User: The target is a DUF1476 domain-containing protein: MSTFDDRESAYENKFVHDEELRFKATARRNKLLGIWASEKLGFSGEKVDEYAKAVVVSDFEEPGDEDVIRKVMADLNAANTNVSETELREKLVALMGEAIQQIESGSK
The starting design is a 63-residue minibinder: PSKAEEVDELERRFGPGPREIMRELLKQPVFDDAVFDRFTAGLSEELRRPLYEIYRILREALQ

In silico complex, binder last:
């Protein structure tokens, strides 16, 4: 048995696994943000699911979180909510932690 | 790399189609392999394979 081969393989597997988890957690986080913002926007039922999908879609415009922040802030402002950008950014951080927890626990 | 960076790389190689395909897939009421196959029909395997990986991860994340 080659200990060096096993160690190198473990590093590569961990790196790929962590990258996939972060990618999945980011998408889950964006879904959760859409659900949270839907409550602020007064949406219910199918409209919550539709809005959450729109938030996930917005992340495809450029790298980073700025696409998502821009979309959600614009929608909250258009609806005259009192949500500040600072509050939104703090929520985004909290929801990333929640998303990671959900992915790691395997919860649906 | 982030899912946005992966789509950017595909867009650089294959033009604007990959990003639009992923956008339209995400908007569908059903987000499954049958819909993926329909939206990617006729694409080369060089493009379909990385799109499928992105789609698969997103499908799991959105469940």
């Amino acid at each position: 048995m080659s200990t060096f081969d096993d160690r190198e393989s473990a590093y590569e597997n961990k790196f790929v696994h962590d990258e996939e988890l972060r990618f999945k957690a980011t998408a889950r986080r964006n879904k959760l943000l859409g659900i949270w913002a839907s409550e602020k926007l007064g949406f219910s039922g199918e409209k919550v699911d539709e809005y959450a999908k729109a938030v996930v879609v917005s992340d495809f415009e450029e790298p980073g979180d700025e696409d998502v922040i821009r979309k959600v802030m614009a929608d909250l402002n258009a609806a005259n909510t009192n949500v500040s950008e600072t509050e939104l950014r703090e929520k985004l951080v909290a929801l990333m932690g929640e998303a990671i927890q959900q992915i790691e626990s395997g919860s649906k | 790399p982030s899912k946005a960076e992966e789509v950017d790389e595909l867009e650089r190689r294959f033009g604007p189609g990959p990003r639009e395909i992923m956008r339209e897939l995400l908007k569908q009421p059903v987000f499954d392999d049958a819909v993926f196959d329909r939206f990617t029909a006729g694409l080369s395997e060089e493009l379909r394979r990385p799109l499928y990986e992105i789609y698969r991860i997103l499908r799991e994340a959105l469940q």
What does the site look like?

Advisor: It is mostly helical. One stretch of the target presents F23 and A27 among the charged E20, K24, R28 and K31. Another presents V56, V57 and F60, flanked by K53 and several acidic residues. The binder meets this surface mainly through helices 2 and 4, with K3 reaching in from helix 1. All structures and outcomes here are computed predictions about the interface, not measurements.

User: Each round is compared with the reference, the best design so far. What verdict would you give the binder mutation R23L?

Advisor: Neutral; predicted binding is flat, so the starting design remains the reference. The arginine, on helix 2, rests against target V57. Leucine keeps that contact and also reaches target F60, but the added hydrophobic contact brings no clear benefit.

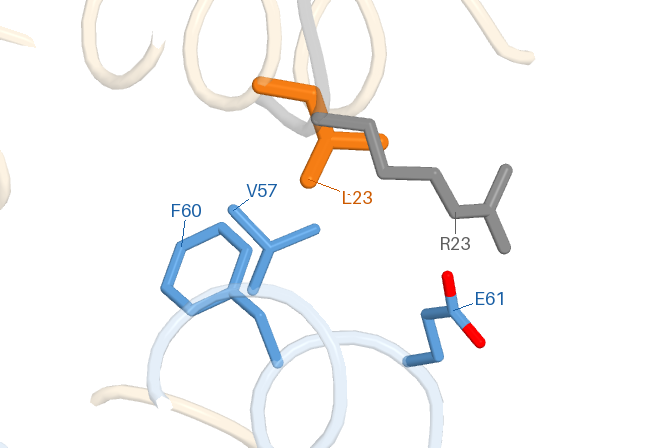
R23L, with the old side chain in gray, the new one in orange, and target V57, F60 and E61 in blue. Here and below, any dashes link polar atoms that lie close in one sampled model; the text goes by what most predictions agree on, which may be fewer bonds.

User: How does L62E look for binding?

Advisor: Very poor; modelled binding deteriorates sharply, and leucine stays. Near the end of helix 4, binder L62 lies against target K31 and V56 and forms a backbone hydrogen bond to K31. The glutamate variant cannot be placed reliably, so its contacts are unknown. A charge probably sits badly where leucine covers nonpolar surface.

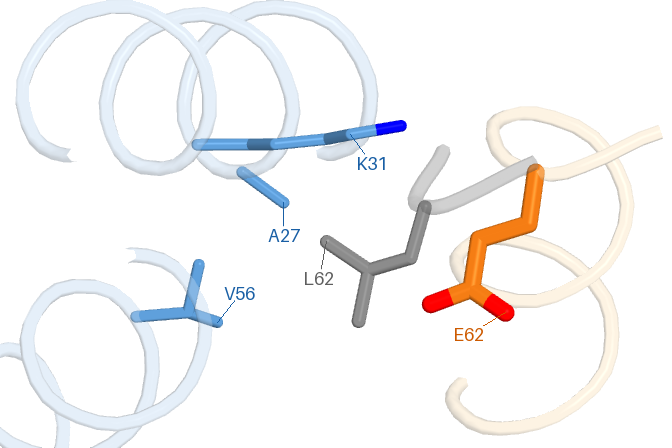
L62E, with the variant overlaid on the earlier pose, beside target A27, K31 and V56.

User: Classify the effect of K27F on affinity: enhancing, neutral or detrimental?

Advisor: Neutral, by prediction, and it is not kept. The lysine on helix 2 only grazes target V57, whereas phenylalanine lies across target K53, A54 and V57. Covering more surface does not necessarily make a better design.

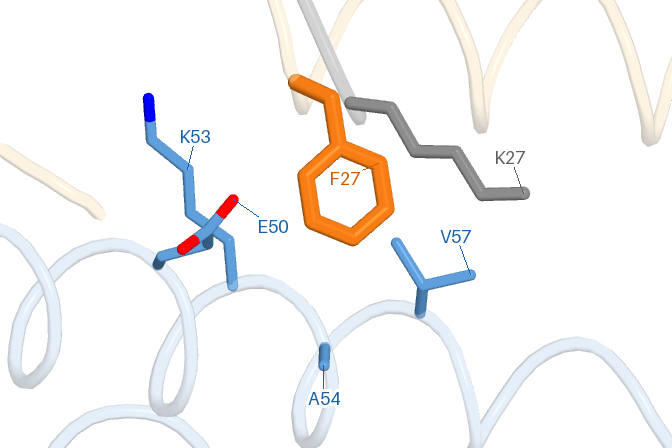
K27F beside target E50, K53, A54 and V57.

User: Do E6I and V7F together leave binding intact?

Advisor: Yes, and predicted binding improves greatly, so both enter the reference. On helix 1, binder E6 has no stable contact, while isoleucine meets target K14, F15 and F23. Binder V7 only brushes target F60, while phenylalanine packs against it.

The binder also shifts: its K3 gains a hydrogen bond to the backbone of target F23, its A4 meets target E62 and P63, and its L58 leaves target F60. Better coverage of the target's aromatic rings plausibly helps, but this round cannot separate the two mutations.

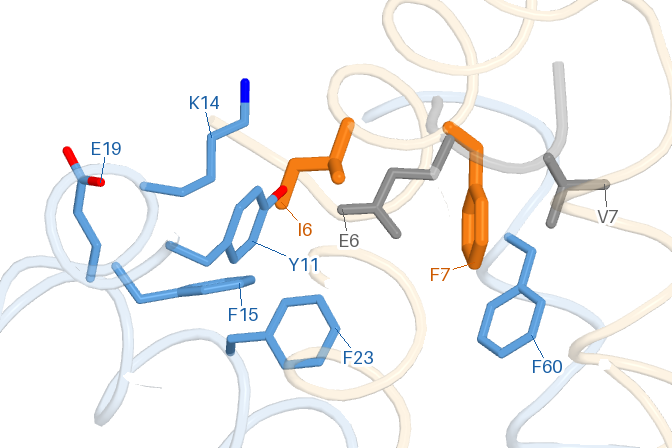
E6I and V7F near target K14, F15, F23 and F60.

User: What is the expected affinity change for L26Y?

Advisor: A predicted decrease, so the reference stands. On helix 2, leucine touches target V57 and makes a backbone hydrogen bond to target K53. Tyrosine contacts target K53, V56 and V57 but lacks that bond. Binder L62 gains contacts with target A27 and V56, while binder E60 loses its backbone hydrogen bond to target R28 and binder A61 leaves A27. The bulky ring may disturb how helix 4 sits.

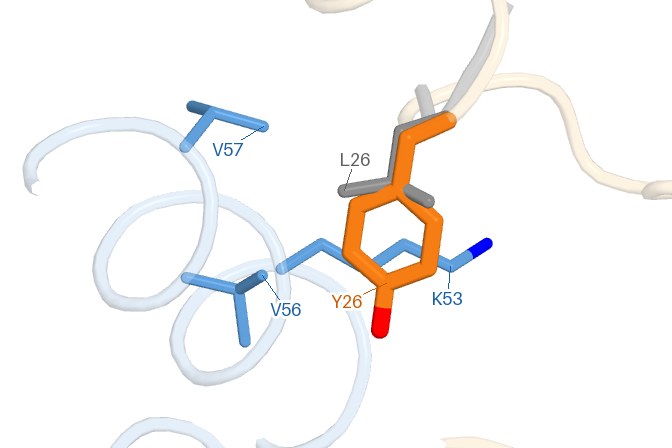
L26Y beside target K53, V56 and V57.

User: Is the F7L variant a weaker or stronger partner for the target?

Advisor: Much weaker, the prediction suggests, and phenylalanine stays. Leucine still touches target F60, but the binder moves. Its L58 regains F60, while its K3 loses the hydrogen bond to target F23, its I6 leaves target F15 and its P50 leaves target Y11. Hydrophobicity alone seems insufficient at position 7; an aromatic ring against F60 may hold the binder in a better orientation.

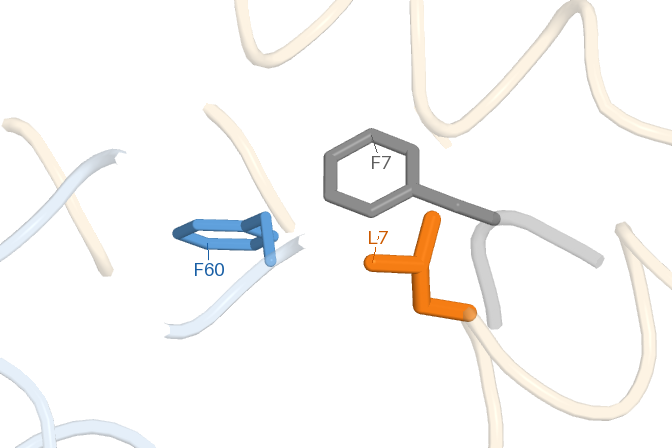
F7L beside target F60.

User: What is your verdict on L26I?

Advisor: Favourable; computed binding goes up, and isoleucine joins the reference. It keeps leucine's contact with target V57 without the backbone hydrogen bond to target K53, so that bond is evidently dispensable. Binder L58 also returns to target F60. A side chain that branches close to the backbone may fit this spot better.

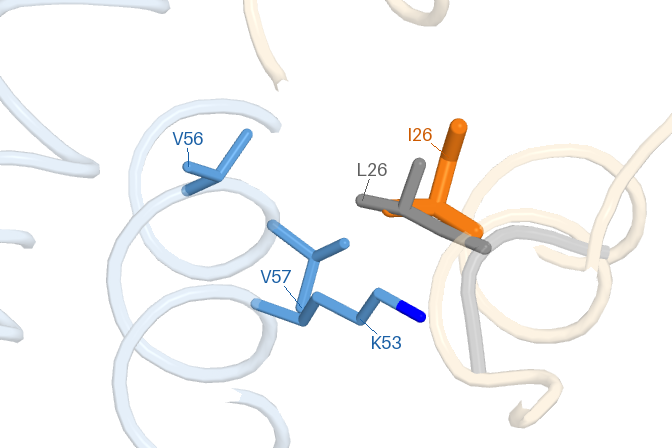
L26I with target K53, V56 and V57.

User: How does F31L look?

Advisor: Promising: predicted binding improves, and the mutation is carried forward. This loop phenylalanine only skims target K53, and leucine has no lasting target contact. Elsewhere, binder M22 gains contact with target F60. The effect may be indirect, since the contacts at position 31 do not explain it.

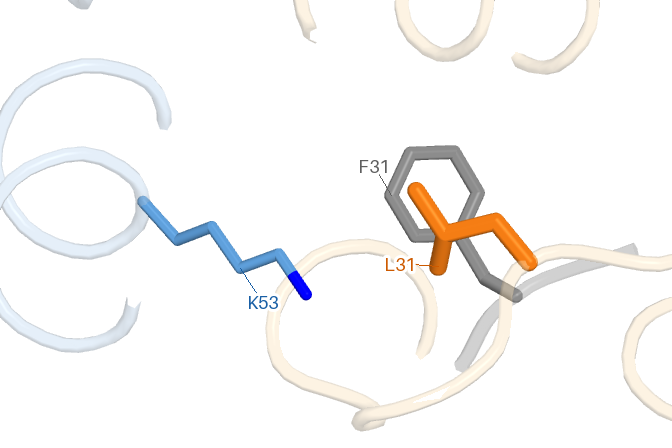
F31L near target K53.

User: Would you class I26Q as enhancing, neutral or detrimental?

Advisor: Strongly detrimental to modelled affinity, so isoleucine remains. In the reference it touches target K53 and V57; glutamine keeps only V57. Binder K3 now leans on target D59 but loses target A27 and the hydrogen bond to target F23, and binder A4 leaves target E61. A polar amide seems a poor match for this nonpolar patch.

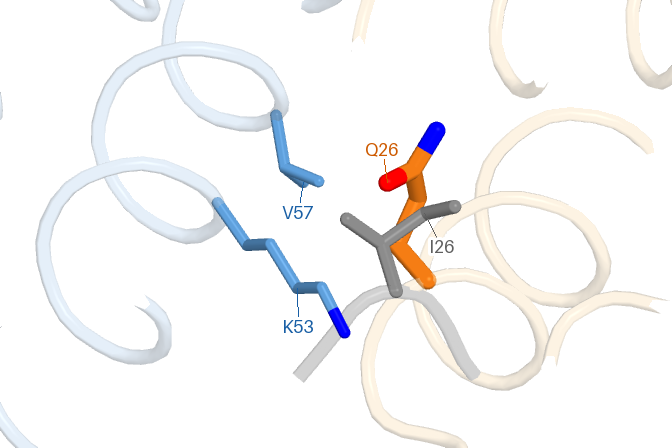
I26Q beside target K53 and V57.

User: Does R56K leave binding intact?

Advisor: Yes, predicted binding is essentially untouched, and the reference is unchanged. The arginine on helix 4 forms a salt bridge with target E20, while lysine, despite the same charge, finds no steady partner. That bridge appears to contribute little.

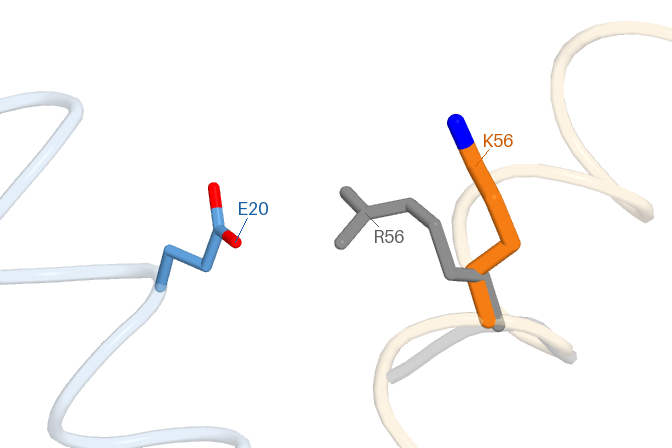
R56K near target E20.

User: What affinity change is expected for I54Y with L58V?

Advisor: A large computed decrease, and neither is kept. Both helix 4 positions retain their partners: target F23 for position 54, and target F23 and F60 for position 58. Yet the pose changes. Binder K3 trades its hydrogen bond to the backbone of target F23 for one to that of D59 and leaves target A27, while binder A4 leaves target E61.

A new hydrogen bond from binder R23 to the target's F60 backbone, and contact between binder I26 and target V56, do not compensate. Enlarging one side chain and shrinking its neighbour may distort the packing surface, though either could be responsible.

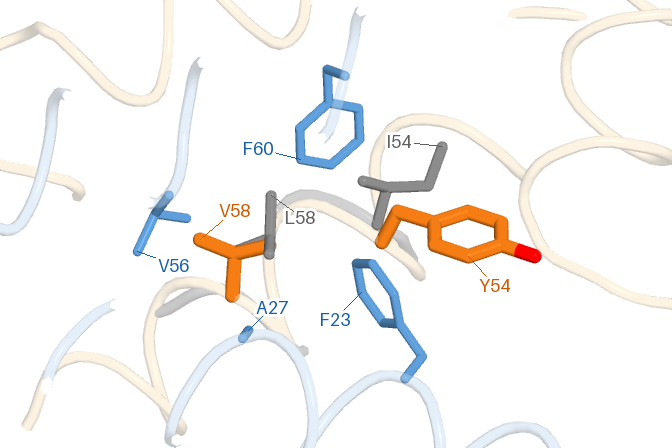
I54Y and L58V with target F23, A27, V56 and F60.

User: Does I6E make a weaker or stronger partner?

Advisor: Apparently neither, as modelled, so isoleucine stays. It rests on target F23, which the restored glutamate hardly reaches. Together with F7L, this suggests that V7F supplies most of the benefit of the paired helix 1 mutations.

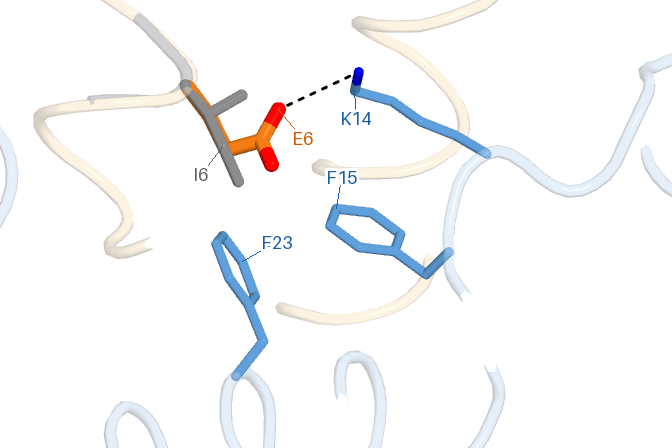
I6E, with the old binder overlaid on the new pose, near target K14, F15 and F23.

User: What verdict does I26V get?

Advisor: Neutral; expected binding is level, and the reference keeps isoleucine. Valine touches the same target residues, K53 and V57, although binder A4 loses target E61. Both side chains are nonpolar and beta-branched, which may be what leucine, tyrosine and glutamine fail to match here.

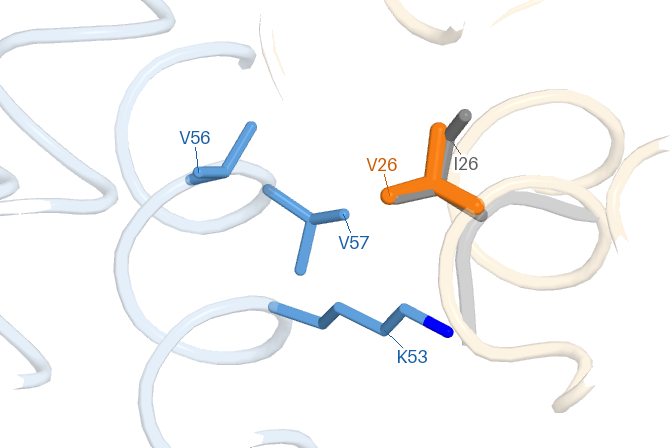
I26V beside target K53, V56 and V57.

User: How does K3Y look for binding?

Advisor: Promising: modelled binding improves, and tyrosine enters the reference. Like the lysine on helix 1, it contacts target F23, A27 and F60 and hydrogen-bonds to the F23 backbone. The salt bridge to target D59 disappears, and binder I54 and L58 lose contact with F23. The ring probably fills this hydrophobic space well enough to outweigh those losses, while still offering a hydrogen-bond donor.

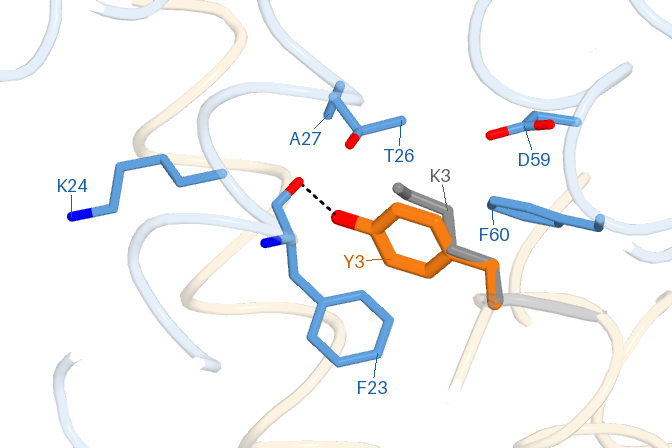
K3Y, with the old binder overlaid on the new pose, among target F23, A27, D59 and F60.

User: Is E60D enhancing, neutral or detrimental?

Advisor: Neutral for predicted affinity, and it is not adopted. On helix 4, the shorter aspartate keeps the contact with target K24 and the backbone hydrogen bond to target R28. It loses the salt bridge to K24 but also avoids the nearby negative charge of target E20, so the two effects may cancel.

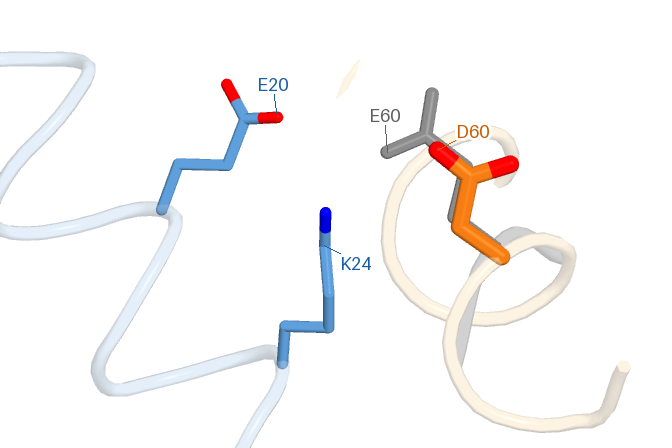
E60D beside target E20 and K24.

User: Is binding preserved with D37Y?

Advisor: Yes, computed binding hardly moves, and the reference stands. Neither aspartate nor tyrosine at this helix 3 position makes a consistent contact with the target, so the ring seems to have nothing to work with.

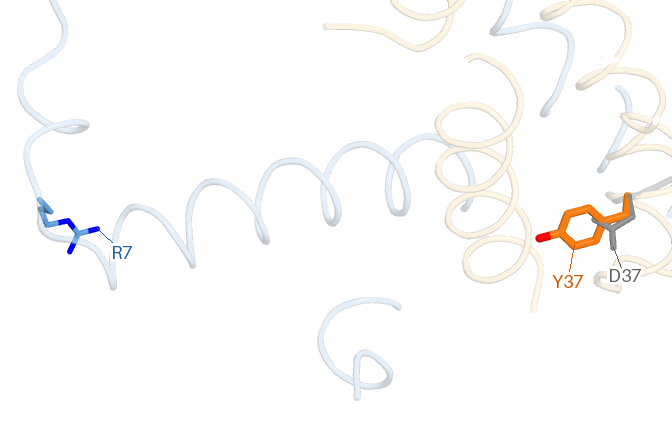
D37Y shown with target R7.

User: What is the expected affinity change for E45I with Y52L?

Advisor: None to speak of is predicted, and neither is kept. These helix 4 positions lack steady target contacts both before and after. Binder Y3 loses target A27, and binder R56 loses its salt bridge to target E20, again suggesting that this bridge is expendable.

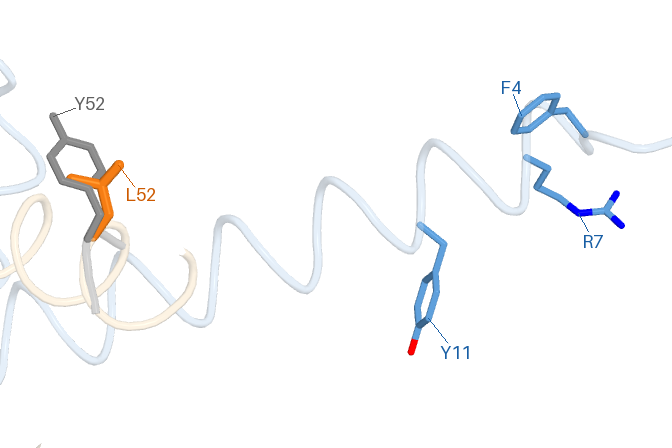
Y52L shown with target F4, R7 and Y11.

User: Is the E53W variant a weaker or stronger partner?

Advisor: Neither, going by the prediction, so glutamate stays. It has no regular target contact from its place on helix 4, whereas tryptophan lies against target E20 and F23. Binder P1 also gains target E19, while binder Y3 loses target A27. The added packing may be too peripheral to matter, or offset by that loss.

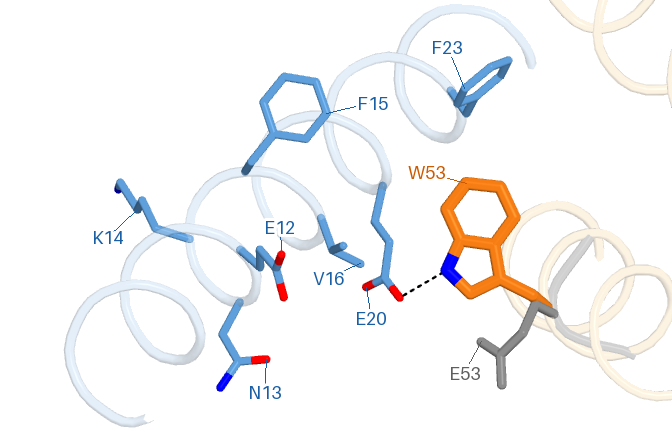
E53W near target F15, V16, E20 and F23.

User: Which design comes out best overall?

Advisor: The one carrying K3Y, E6I, V7F, L26I and F31L. It ranks far above the starting design, and its interface is predicted with confidence.

Its sequence is: PSYAEIFDELERRFGPGPREIMRELIKQPVLDDAVFDRFTAGLSEELRRPLYEIYRILREALQ

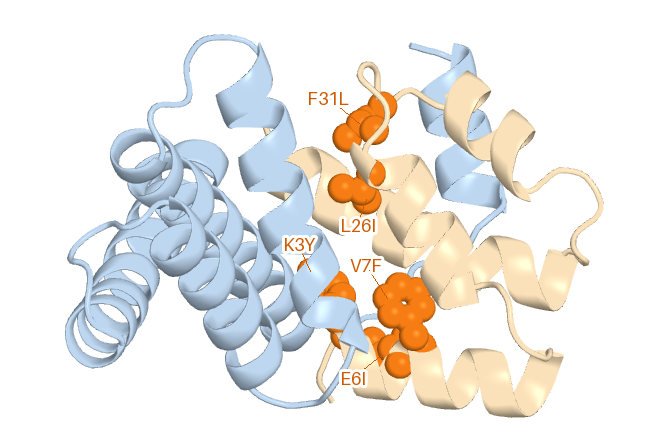
The whole final complex, with the target in pale blue, the binder in pale orange and side chains that differ from the start as orange spheres.

User: What does this target want from a binder?

Advisor: The predictions favour well-shaped hydrophobic packing around target F23, A27, V57 and F60. On the binder, that means phenylalanine at position 7 against target F60, and tyrosine at position 3, combining packing with a hydrogen bond to the target's F23 backbone. Position 26 does best with isoleucine or valine against target K53 and V57. Leucine is preferred to phenylalanine at loop position 31, for unclear reasons.

On binder helix 4, the predictions favour keeping L62 beside target K31 and leaving I54 and L58 as a pair. Binder I57 and A61 also line the interface, though no round tests them. The salt bridges from binder R56 and E60 seem individually dispensable, and extra hydrophobic contact from positions 6, 23, 27 or 53 adds little.

The changes to avoid, according to the predictions, are glutamate at binder position 62, glutamine or tyrosine at 26, leucine in place of the ring at 7, and I54Y combined with L58V.